The surface this binder covers has two main parts: an exposed β-strand and, beside it, a helical patch rich in phenylalanine. Both belong to the target, a putative thioesterase from Pyrodictium. The binder is a 91-residue minibinder. All structures and binding outcomes here are computational estimates, and none has been measured.

Target sequence: MTEKPLFTARYRVHWSETDAAGIMHFSNFFRVLERCEEDLLASLGLIDRVIGHGIPPIAFPRVHAECRYTAPLRLADAYRVEITGIELGRTSITYRFRIVNETLGKVSAECSIVAVAYSIHEGKTIPIPEEMRKKLLDIGAVEKNREGG

Starting binder: HDDWFSFSLTIIMPRDLFPAQLGFDLDALPKLTIPLPGAGQVAVALYKTADGRPRARVAVNADGQTEIRDIPLPDEPQVRVEISVTRRRRR

Predicted structure:
């Protein structure tokens, strides 16, 4: 049984994202994942509170990134990015992604990113803001098992 | 230890998607750049040699110095690359 993704965004490959052969370089896949994360957060009304002019300012540095690449994204290809799962720890968010090349009809990559909530003023990791946790759970994020800190 | 930093990266990619080395200027390769505390950075490029062997080029810039390593990768149809960066301030 296949579950629906928690969020889907559709994009097209831009010239600036490709190499001389017109293929999106592996590093730009991570930029696309971040764009999809930003679009999710914007759809939840969170963008100004956690990225831009949030007070107090909170960052989400990455502590792990992983991608398995299986098909190219070429200049002019249409593709979609699906967030297929979100797991919430006390301070951490794990996003799982699938990228589907809609022009080729193939999965291009399956990826994950782990970020931690970080207070810029205090210089340390903090719990995920309560509003953010609640909104992510509302769209289908799941809590991780309790692992003591 | 508020200067602690840790990051890990795992890439699994078909060998035929690695960019070919064009000429001898490895600095022109597209890179994933990871900032480090203290205005440093790590840059990772994946490429294959003229005879098709996959490699990773890792450049670490810190304290005004750049160190570059070219790392051979297993010559398999699916290549797994794992990179970890950990930094602590000495006291």
């Amino acid at each position: 049984m296949t579950e629906k993704p928690l969020f889907t965004a559709r994009y097209r490959v831009h010239w600036s994202e490709t190499d001389a052969a017109g293929i999106m370089h592996f590093s730009n896949f991570f930029r696309v994942l971040e764009r999809c994360e930003e679009d999710l957060l914007a759809s939840l009304g969170l963008i100004d509170r956690v990225i831009g002019h949030g007070i107090p300012p909170i960052a989400f540095p990455r502590v792990h990134a992983e991608c398995r690449y299986t098909a190219p994204l070429r200049l002019a290809d249409a593709y979609r990015v699906e967030i297929t799962g979100i797991e919430l720890g006390r301070t951490s968010i794990t996003y799982r992604f699938r990228i589907v090349n809609e022009t080729l009809g193939k999965v291009s990559a399956e990826c994950s990113i782990v970020a931690v909530a970080y207070s810029i003023h205090e210089g340390k990791t903090i719990p995920i803001p309560e509003e953010m946790r609640k909104k992510l759970l509302d769209i289908g994020a799941v809590e991780k098992n309790r692992e003591g800190g | 230890h508020d200067d602690w930093f840790s990051f890990s990266l795992t890439i699994i990619m078909p060998r035929d998607l690695f960019p070919a080395q064009l000429g001898f200027d490895l600095d022109a390769l597209p890179k994933l750049t990871i900032p480090l505390p203290g205005a440093g950075q790590v840059a990772v490029a994946l490429y294959k040699t003229a005879d098709g062997r996959p490699r990773a080029r890792v450049a670490v810039n810190a304290d005004g110095q750049t160190e570059i390593r070219d790392i051979p990768l297993p010559d398999e149809p699916q290549v797994r690359v794992e990179i970890s960066v950990t930094r602590r301030r000495r006291r």

The binder's first strand pairs with the target's, through backbone hydrogen bonds from Ser8, Thr10 and Ile12 to target Val63, Ala65, Cys67 and Tyr69. Binder Leu9, Ile11, Leu32 and Leu46 cover target Phe26 and Phe30. Every replacement is in the binder, and each mutant is compared with its parent, the best design so far.

## Mutant 1

Problem: How do I12L and L32D affect the bound state?

Solution: It is predicted to be greatly destabilised. In the parent, Ile12 lies against target Arg68, and Leu32 against target Phe26, Ser27 and Phe30. The mutant cannot be placed reliably on the target. Burying aspartate's charge among aromatic rings is a plausible cause, though neither replacement is tested alone. The parent stays.

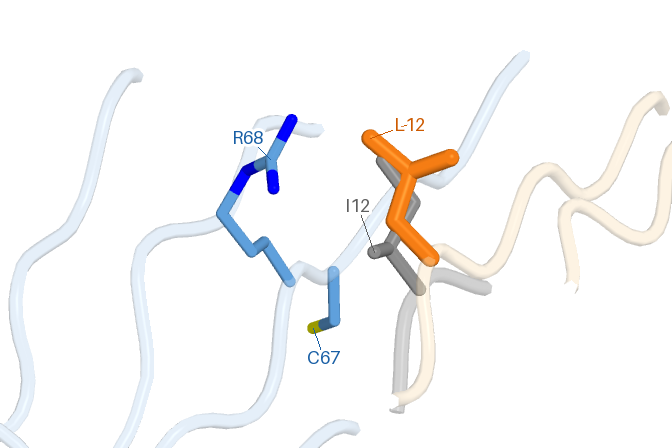
I12L beside target Cys67 and Arg68, with the old side chain gray, the new one orange and target residues blue. Here and below, any dashes link polar atoms that lie close in one sampled model; the text follows the consensus of the predictions, so the two can differ.

## Mutant 2

Problem: What is the binding verdict on S8G and L32Y?

Solution: Indifferent, with no real change predicted. Gly8 keeps the strand pairing and, lacking serine's hydroxyl, bonds to target His64 through the backbone. Tyr32 covers the same target residues as leucine, suggesting room for a ring. Binder Leu17 and Pro19 gain contacts with target Pro72 and His25, respectively, but the parent is kept.

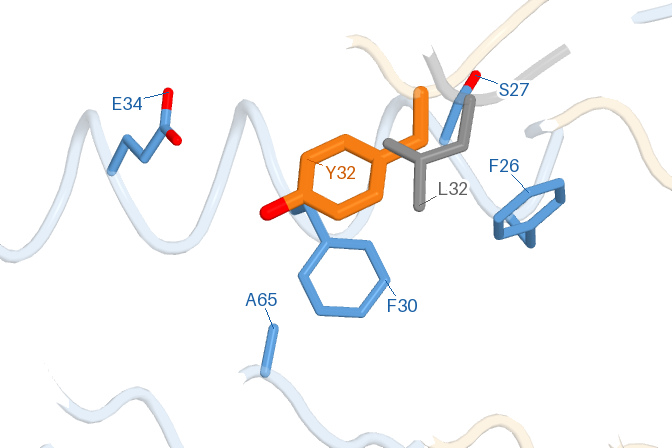
L32Y with target Phe26, Ser27, Phe30, Glu34 and Ala65.

## Mutant 3

Problem: After I12P and P14A, does the binder attach better?

Solution: No, it is predicted to attach far less well, and no dependable bound arrangement emerges. The parent's Ile12 pairs with target Cys67 and Tyr69, while its Pro14 rests on that tyrosine. Proline has no amide hydrogen to donate, so at position 12 it probably interrupts the pairing. Ala14 may also sacrifice packing. Both are discarded.

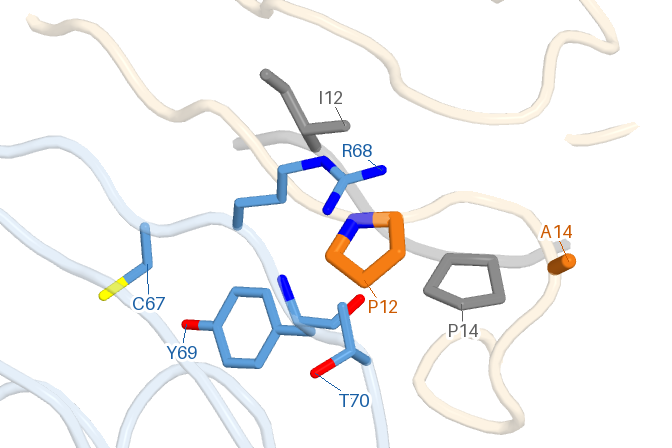
I12P and P14A laid onto the parent's pose, near target Cys67, Arg68, Tyr69 and Thr70.

## Mutant 4

Problem: Do D2N and L17I hurt or help binding?

Solution: Neither, by prediction. Binder position 2 has no lasting contact before or after, and Ile17 loses only leucine's faint touch on target Pro72. Binder Phe5 now meets target Val63, and binder Met13 meets target Phe26, without evident benefit. The parent stands.

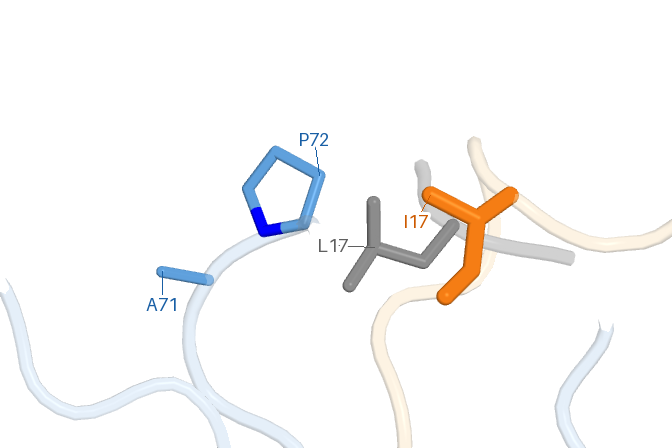
L17I near target Ala71 and Pro72.

## Mutant 5

Problem: What impact do F7L and L9N have on the bound state?

Solution: Its computed stability is essentially unaltered. The parent's Phe7 spans target Arg62 to Ala65, whereas Leu7 reaches only Val63. Asn9 merely grazes target Phe30 and Ala65, which leucine covers. New packing may compensate, with binder Met13 on target Phe26 and binder Leu17 on target Tyr69 and Ala71. Neither replacement is kept.

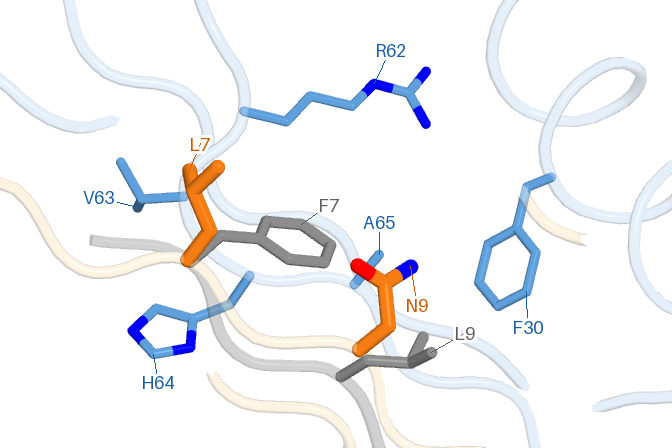
F7L and L9N with target Phe30 and Arg62 to Ala65.

## Mutant 6

Problem: What is the verdict on S8A and P30I?

Solution: Unfavorable, with much weaker predicted binding. Ala8 stays paired but loses the hydrogen bond to target His64. Ile30 lacks proline's backbone bond to target His25 and lies against both His25 and Asp19. The missing His64 bond or a greasy side chain beside a carboxylate could be responsible. The parent stays.

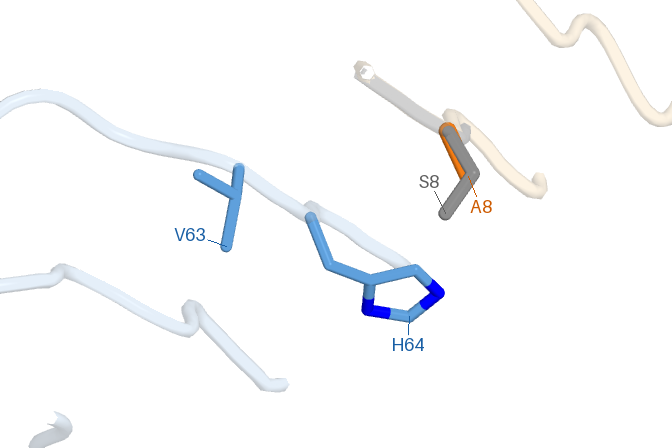
S8A beside target Val63 and His64.

## Mutant 7

Problem: Does the binder attach better with I11G and L46W?

Solution: No, modelled attachment is far poorer, with no trustworthy placement. The parent's Ile11 nestles among target Phe26, Phe30 and Tyr69, and its Leu46 also touches Phe26. Glycine probably leaves a cavity and loosens the strand, while tryptophan may crowd the patch. Both are dropped.

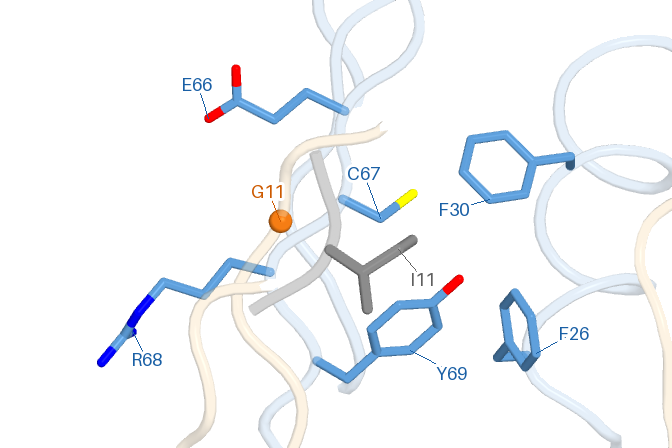
I11G laid onto the parent's pose, with target Phe26, Phe30 and Glu66 to Tyr69.

## Mutant 8

Problem: Is binding helped or hurt by L9F and Q78R?

Solution: Predicted binding is hurt. Despite its size, Phe9 loses leucine's contact with target Phe30 and only brushes Ala65. The parent's Gln78 lightly touches target Arg68 and Tyr69, and its replacement brings a positive charge close to that arginine. Poor fit and repulsion may both contribute. The parent is retained.

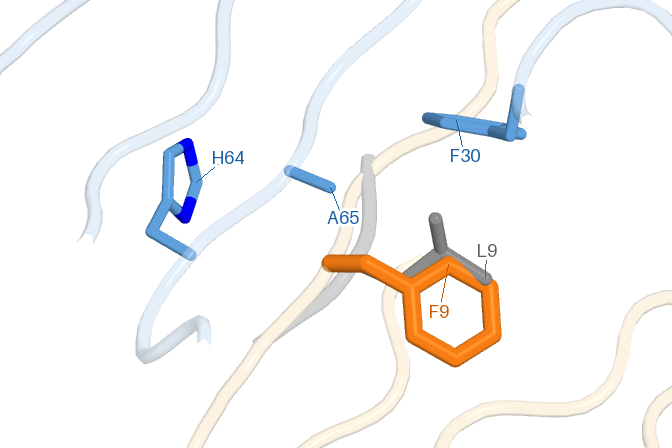
L9F with target Phe30, His64 and Ala65.

## Mutant 9

Problem: How does the bound state respond to L9H and M13F?

Solution: It is strongly destabilised in the prediction. His9 retains leucine's contacts with target Phe30 and Ala65, and Phe13 adds target Phe26 to methionine's contact with Tyr69. However, the binder shifts, and its Phe7 leaves target Arg62 and His64. The two rigid rings may fit only by displacing the strand. Neither goes forward.

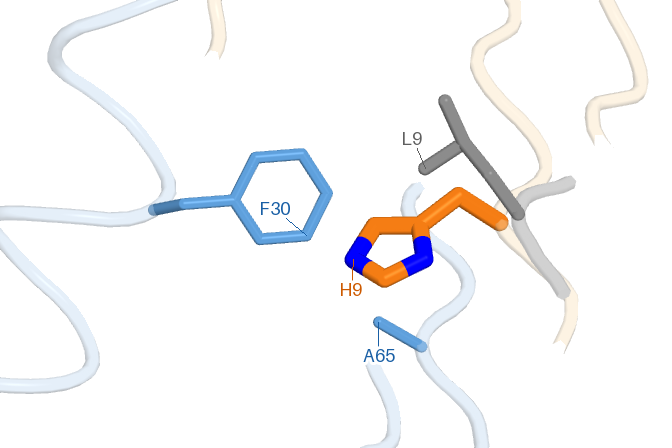
L9H beside target Phe30 and Ala65.

## Mutant 10

Problem: What is the binding verdict on L17K and P30L?

Solution: Unfavorable, as binding is expected to be far weaker. In the parent, Leu17 skims target Pro72, and Pro30 touches and hydrogen-bonds to target His25. The mutant's position is too uncertain to read contacts from. Leucine may suit the polar surroundings of His25 poorly, as suspected for isoleucine, but lysine's share is unknown. The parent stays.

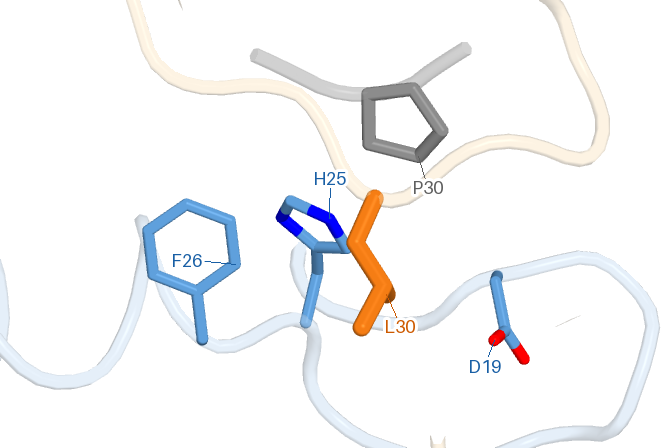
P30L laid onto the parent's pose, near target Asp19, His25 and Phe26.

## Mutant 11

Problem: After L17M and P30E, does the binder attach better than before?

Solution: Yes, it is predicted to attach better. Where leucine only skims target Pro72, flexible Met17 reaches target Phe29 and Tyr69, and binder Met13 gains target Phe26. Glu30 loses proline's backbone bond but stays against target His25. Fuller coverage of the aromatic patch is a likely reason, though neither replacement is isolated. This mutant becomes the parent.

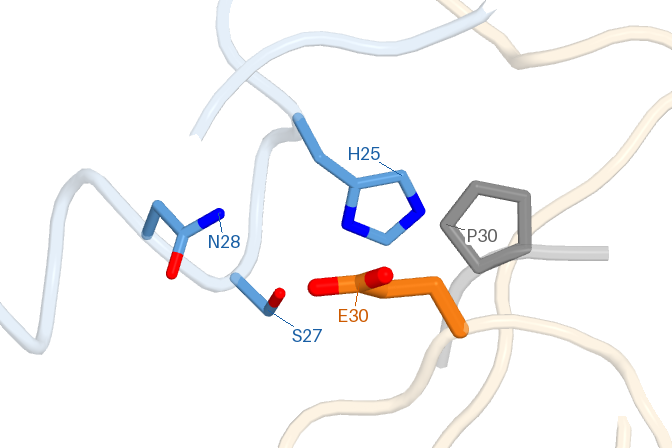
P30E with target His25, Ser27 and Asn28.

## Mutant 12

Problem: Do E30P and A39G help or hurt binding?

Solution: Neither, as computed. Pro30 lies against target His25 just as glutamate does, and binder position 39 has no stable contact either way. Binder Met17 slips off target Phe29 at no apparent cost. Glutamate therefore seems unnecessary for the previous gain, which points tentatively to methionine. The parent keeps Glu30 and Ala39.

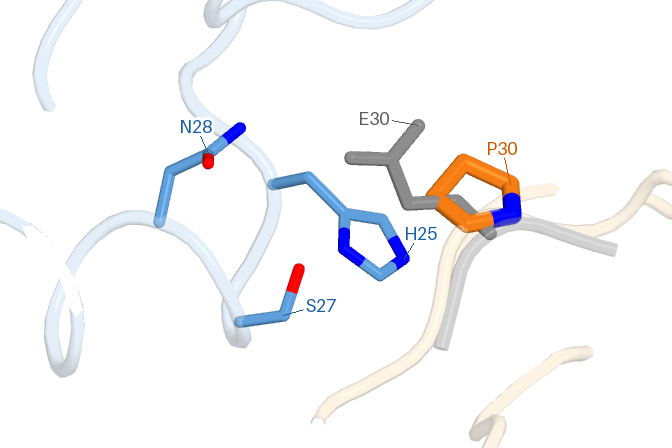
E30P beside target His25, Ser27 and Asn28.

## Mutant 13

Problem: How would you characterise the effect of F7E and L9M on the bound state?

Solution: The modelled bound state is destabilised. Glu7 trades phenylalanine's broad coverage for glancing contact with target Arg62 and Val63, and Met9 keeps target Phe30 but loses Ala65. Binder Ser8 loses a backbone bond to target His64, while binder Met17 exchanges target Phe29 for Ala71. This end of the paired strand probably loosens. The parent stands.

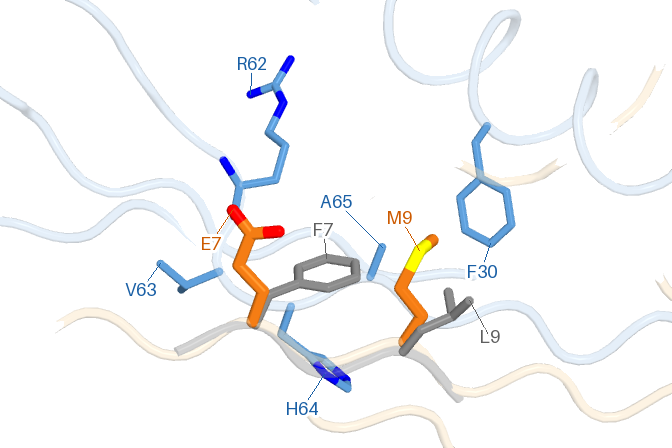
F7E and L9M with target Phe30 and Arg62 to Ala65.

## Mutant 14

Problem: What is the verdict on A39G and Q78E?

Solution: Favorable, with stronger predicted binding. The parent's Gln78 only grazes target Tyr69, whereas Glu78 forms a salt bridge with target Arg68. Gly39, like alanine, makes no lasting contact, and binder Met17 loses target Phe29. Since A39G also appears in mutant 12 without a gain, the charge pair is the likelier cause. Both replacements enter the new parent.

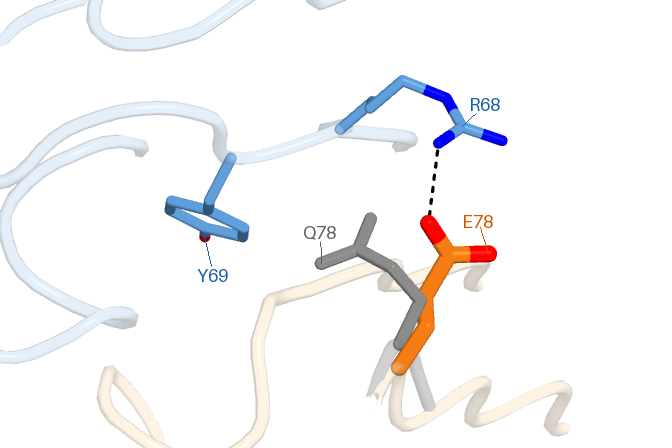
Q78E beside target Arg68 and Tyr69.

## Mutant 15

Problem: With L32T and V44Y, does the binder attach better?

Solution: No, its predicted attachment is much weaker. Thr32 keeps target Ser27 but gives up Phe26 and Phe30. Tyr44 reaches both rings, where valine hardly meets Phe26, yet binder Ile11 loses target Phe26 and binder Glu30 loses target His25. Bulk from a neighboring strand apparently cannot substitute for the original fit. Both are discarded.

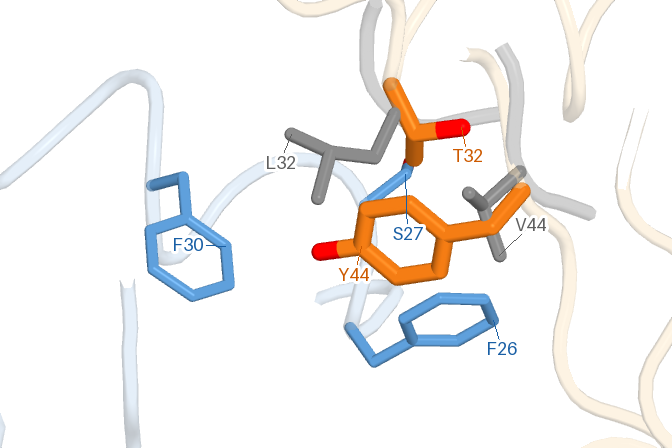
L32T and V44Y with target Phe26, Ser27 and Phe30.

## Mutant 16

Problem: Do F5Y and K31P hurt or help?

Solution: They hurt predicted binding. Tyr5 loses phenylalanine's faint contact with target Val63. The parent's Lys31 brushes target His25, Ser27 and Arg31, and proline retains only Ser27. Such marginal contacts do not explain the result, although proline may constrain the binder's loop awkwardly. The parent stays.

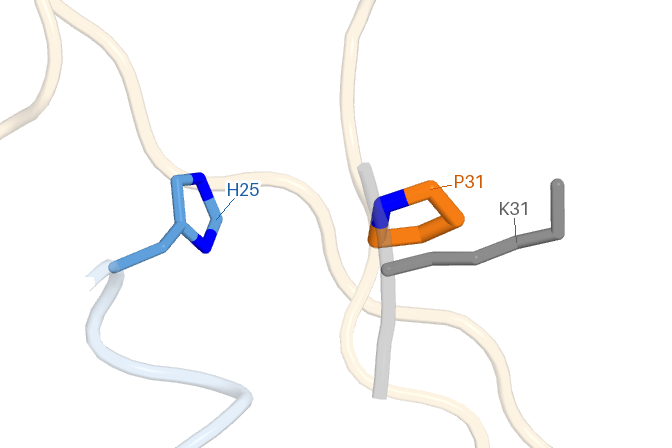
K31P near target His25.

## Mutant 17

Problem: What do E30P and S84D do to the bound state?

Solution: It is predicted to be about as stable as before. Proline again takes over glutamate's contact with target His25, and neither serine nor aspartate at binder position 84 engages the target consistently. This supports the view that proline and glutamate serve similarly at position 30. The parent is unchanged.

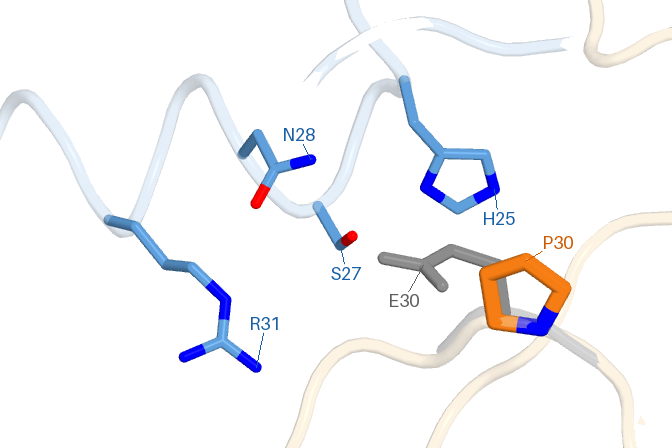
E30P with target His25, Ser27, Asn28 and Arg31.

## Mutant 18

Problem: What is the binding verdict on A20E and R89W?

Solution: Indifferent, with little change expected. Glu20 loses alanine's light touch on target Asp19. The parent's Arg89 skirts target Tyr118 and Gly123, while Trp89 skirts only Tyr118. Both loop positions seem too peripheral to matter much, and neither replacement is adopted.

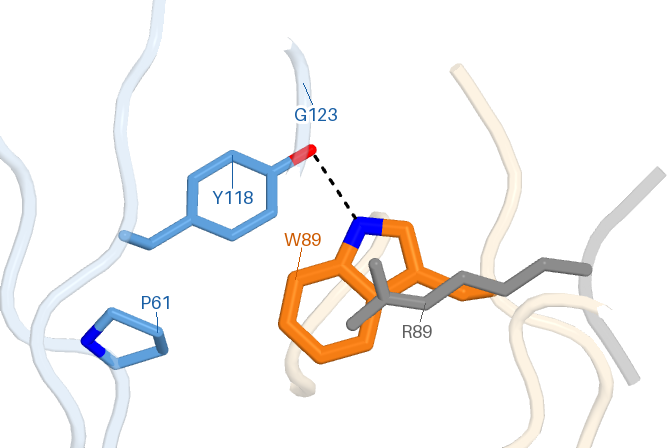
R89W near target Pro61, Tyr118 and Gly123.

## Mutant 19

Problem: Does the binder attach better after L9I and L46M?

Solution: No, it is predicted to attach less well. Ile9 still meets target Phe30 and Ala65, and Met46 still meets target Phe26, so the contacts offer no explanation. Altered branching or flexibility may spoil the fit subtly. The parent is kept.

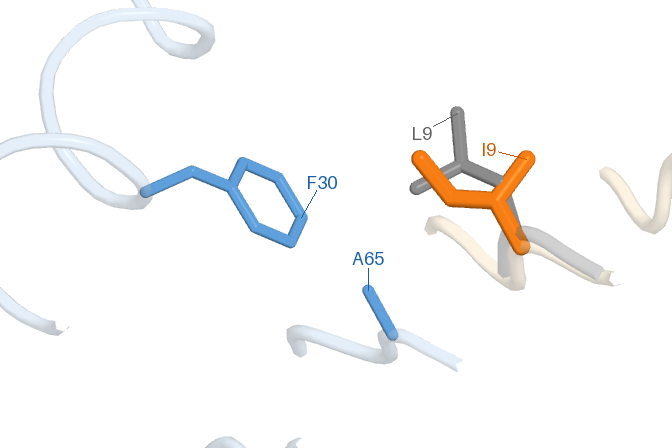
L9I beside target Phe30 and Ala65.

## The resulting design

The best design is mutant 14, which carries L17M, P30E, A39G and Q78E. It is predicted to bind far better than the start, and its interface is modelled with confidence.

Final binder: HDDWFSFSLTIIMPRDMFPAQLGFDLDALEKLTIPLPGGGQVAVALYKTADGRPRARVAVNADGQTEIRDIPLPDEPEVRVEISVTRRRRR

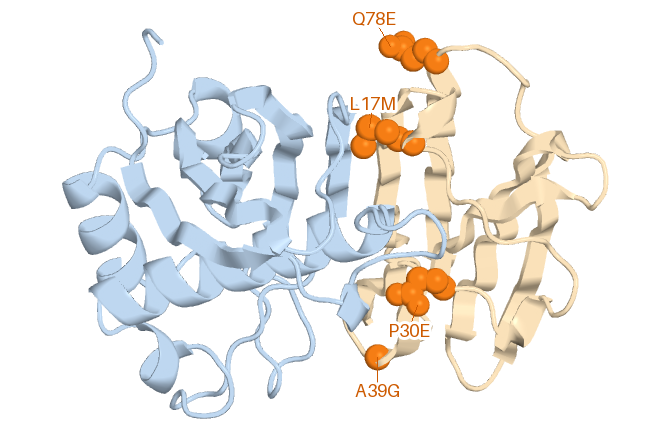
The whole final complex, with the target pale blue, the binder pale orange and side chains that differ from the start as orange spheres.

## What this target wants

Because replacements come in pairs, preferences at single positions are inferences. The predictions favor a binder strand whose residues 8, 10 and 12 pair with the target from Val63 to Tyr69, with a hydrogen bond to target His64 preserved. They argue against proline at binder position 12 and glycine at 11.

They also favor well-fitted hydrophobic cover for target Phe26, Phe30 and Tyr69, supplied by binder Leu9, Ile11, Met13, Pro14, Met17, Leu32 and Leu46. Position 32 appears to need a sizeable nonpolar surface: tyrosine is tolerated, while mutants with aspartate or threonine fare badly. Position 7 accepts phenylalanine or leucine more readily than glutamate. At position 9, leucine is the safest choice. The asparagine mutant holds level while those with phenylalanine, histidine, methionine or isoleucine decline, so shape may count for more than hydrophobicity.

At the rim, the predictions favor glutamate or proline at binder position 30, beside target His25, over leucine or isoleucine. Opposite target Arg68, they favor glutamate at binder position 78 and disfavor a positive charge.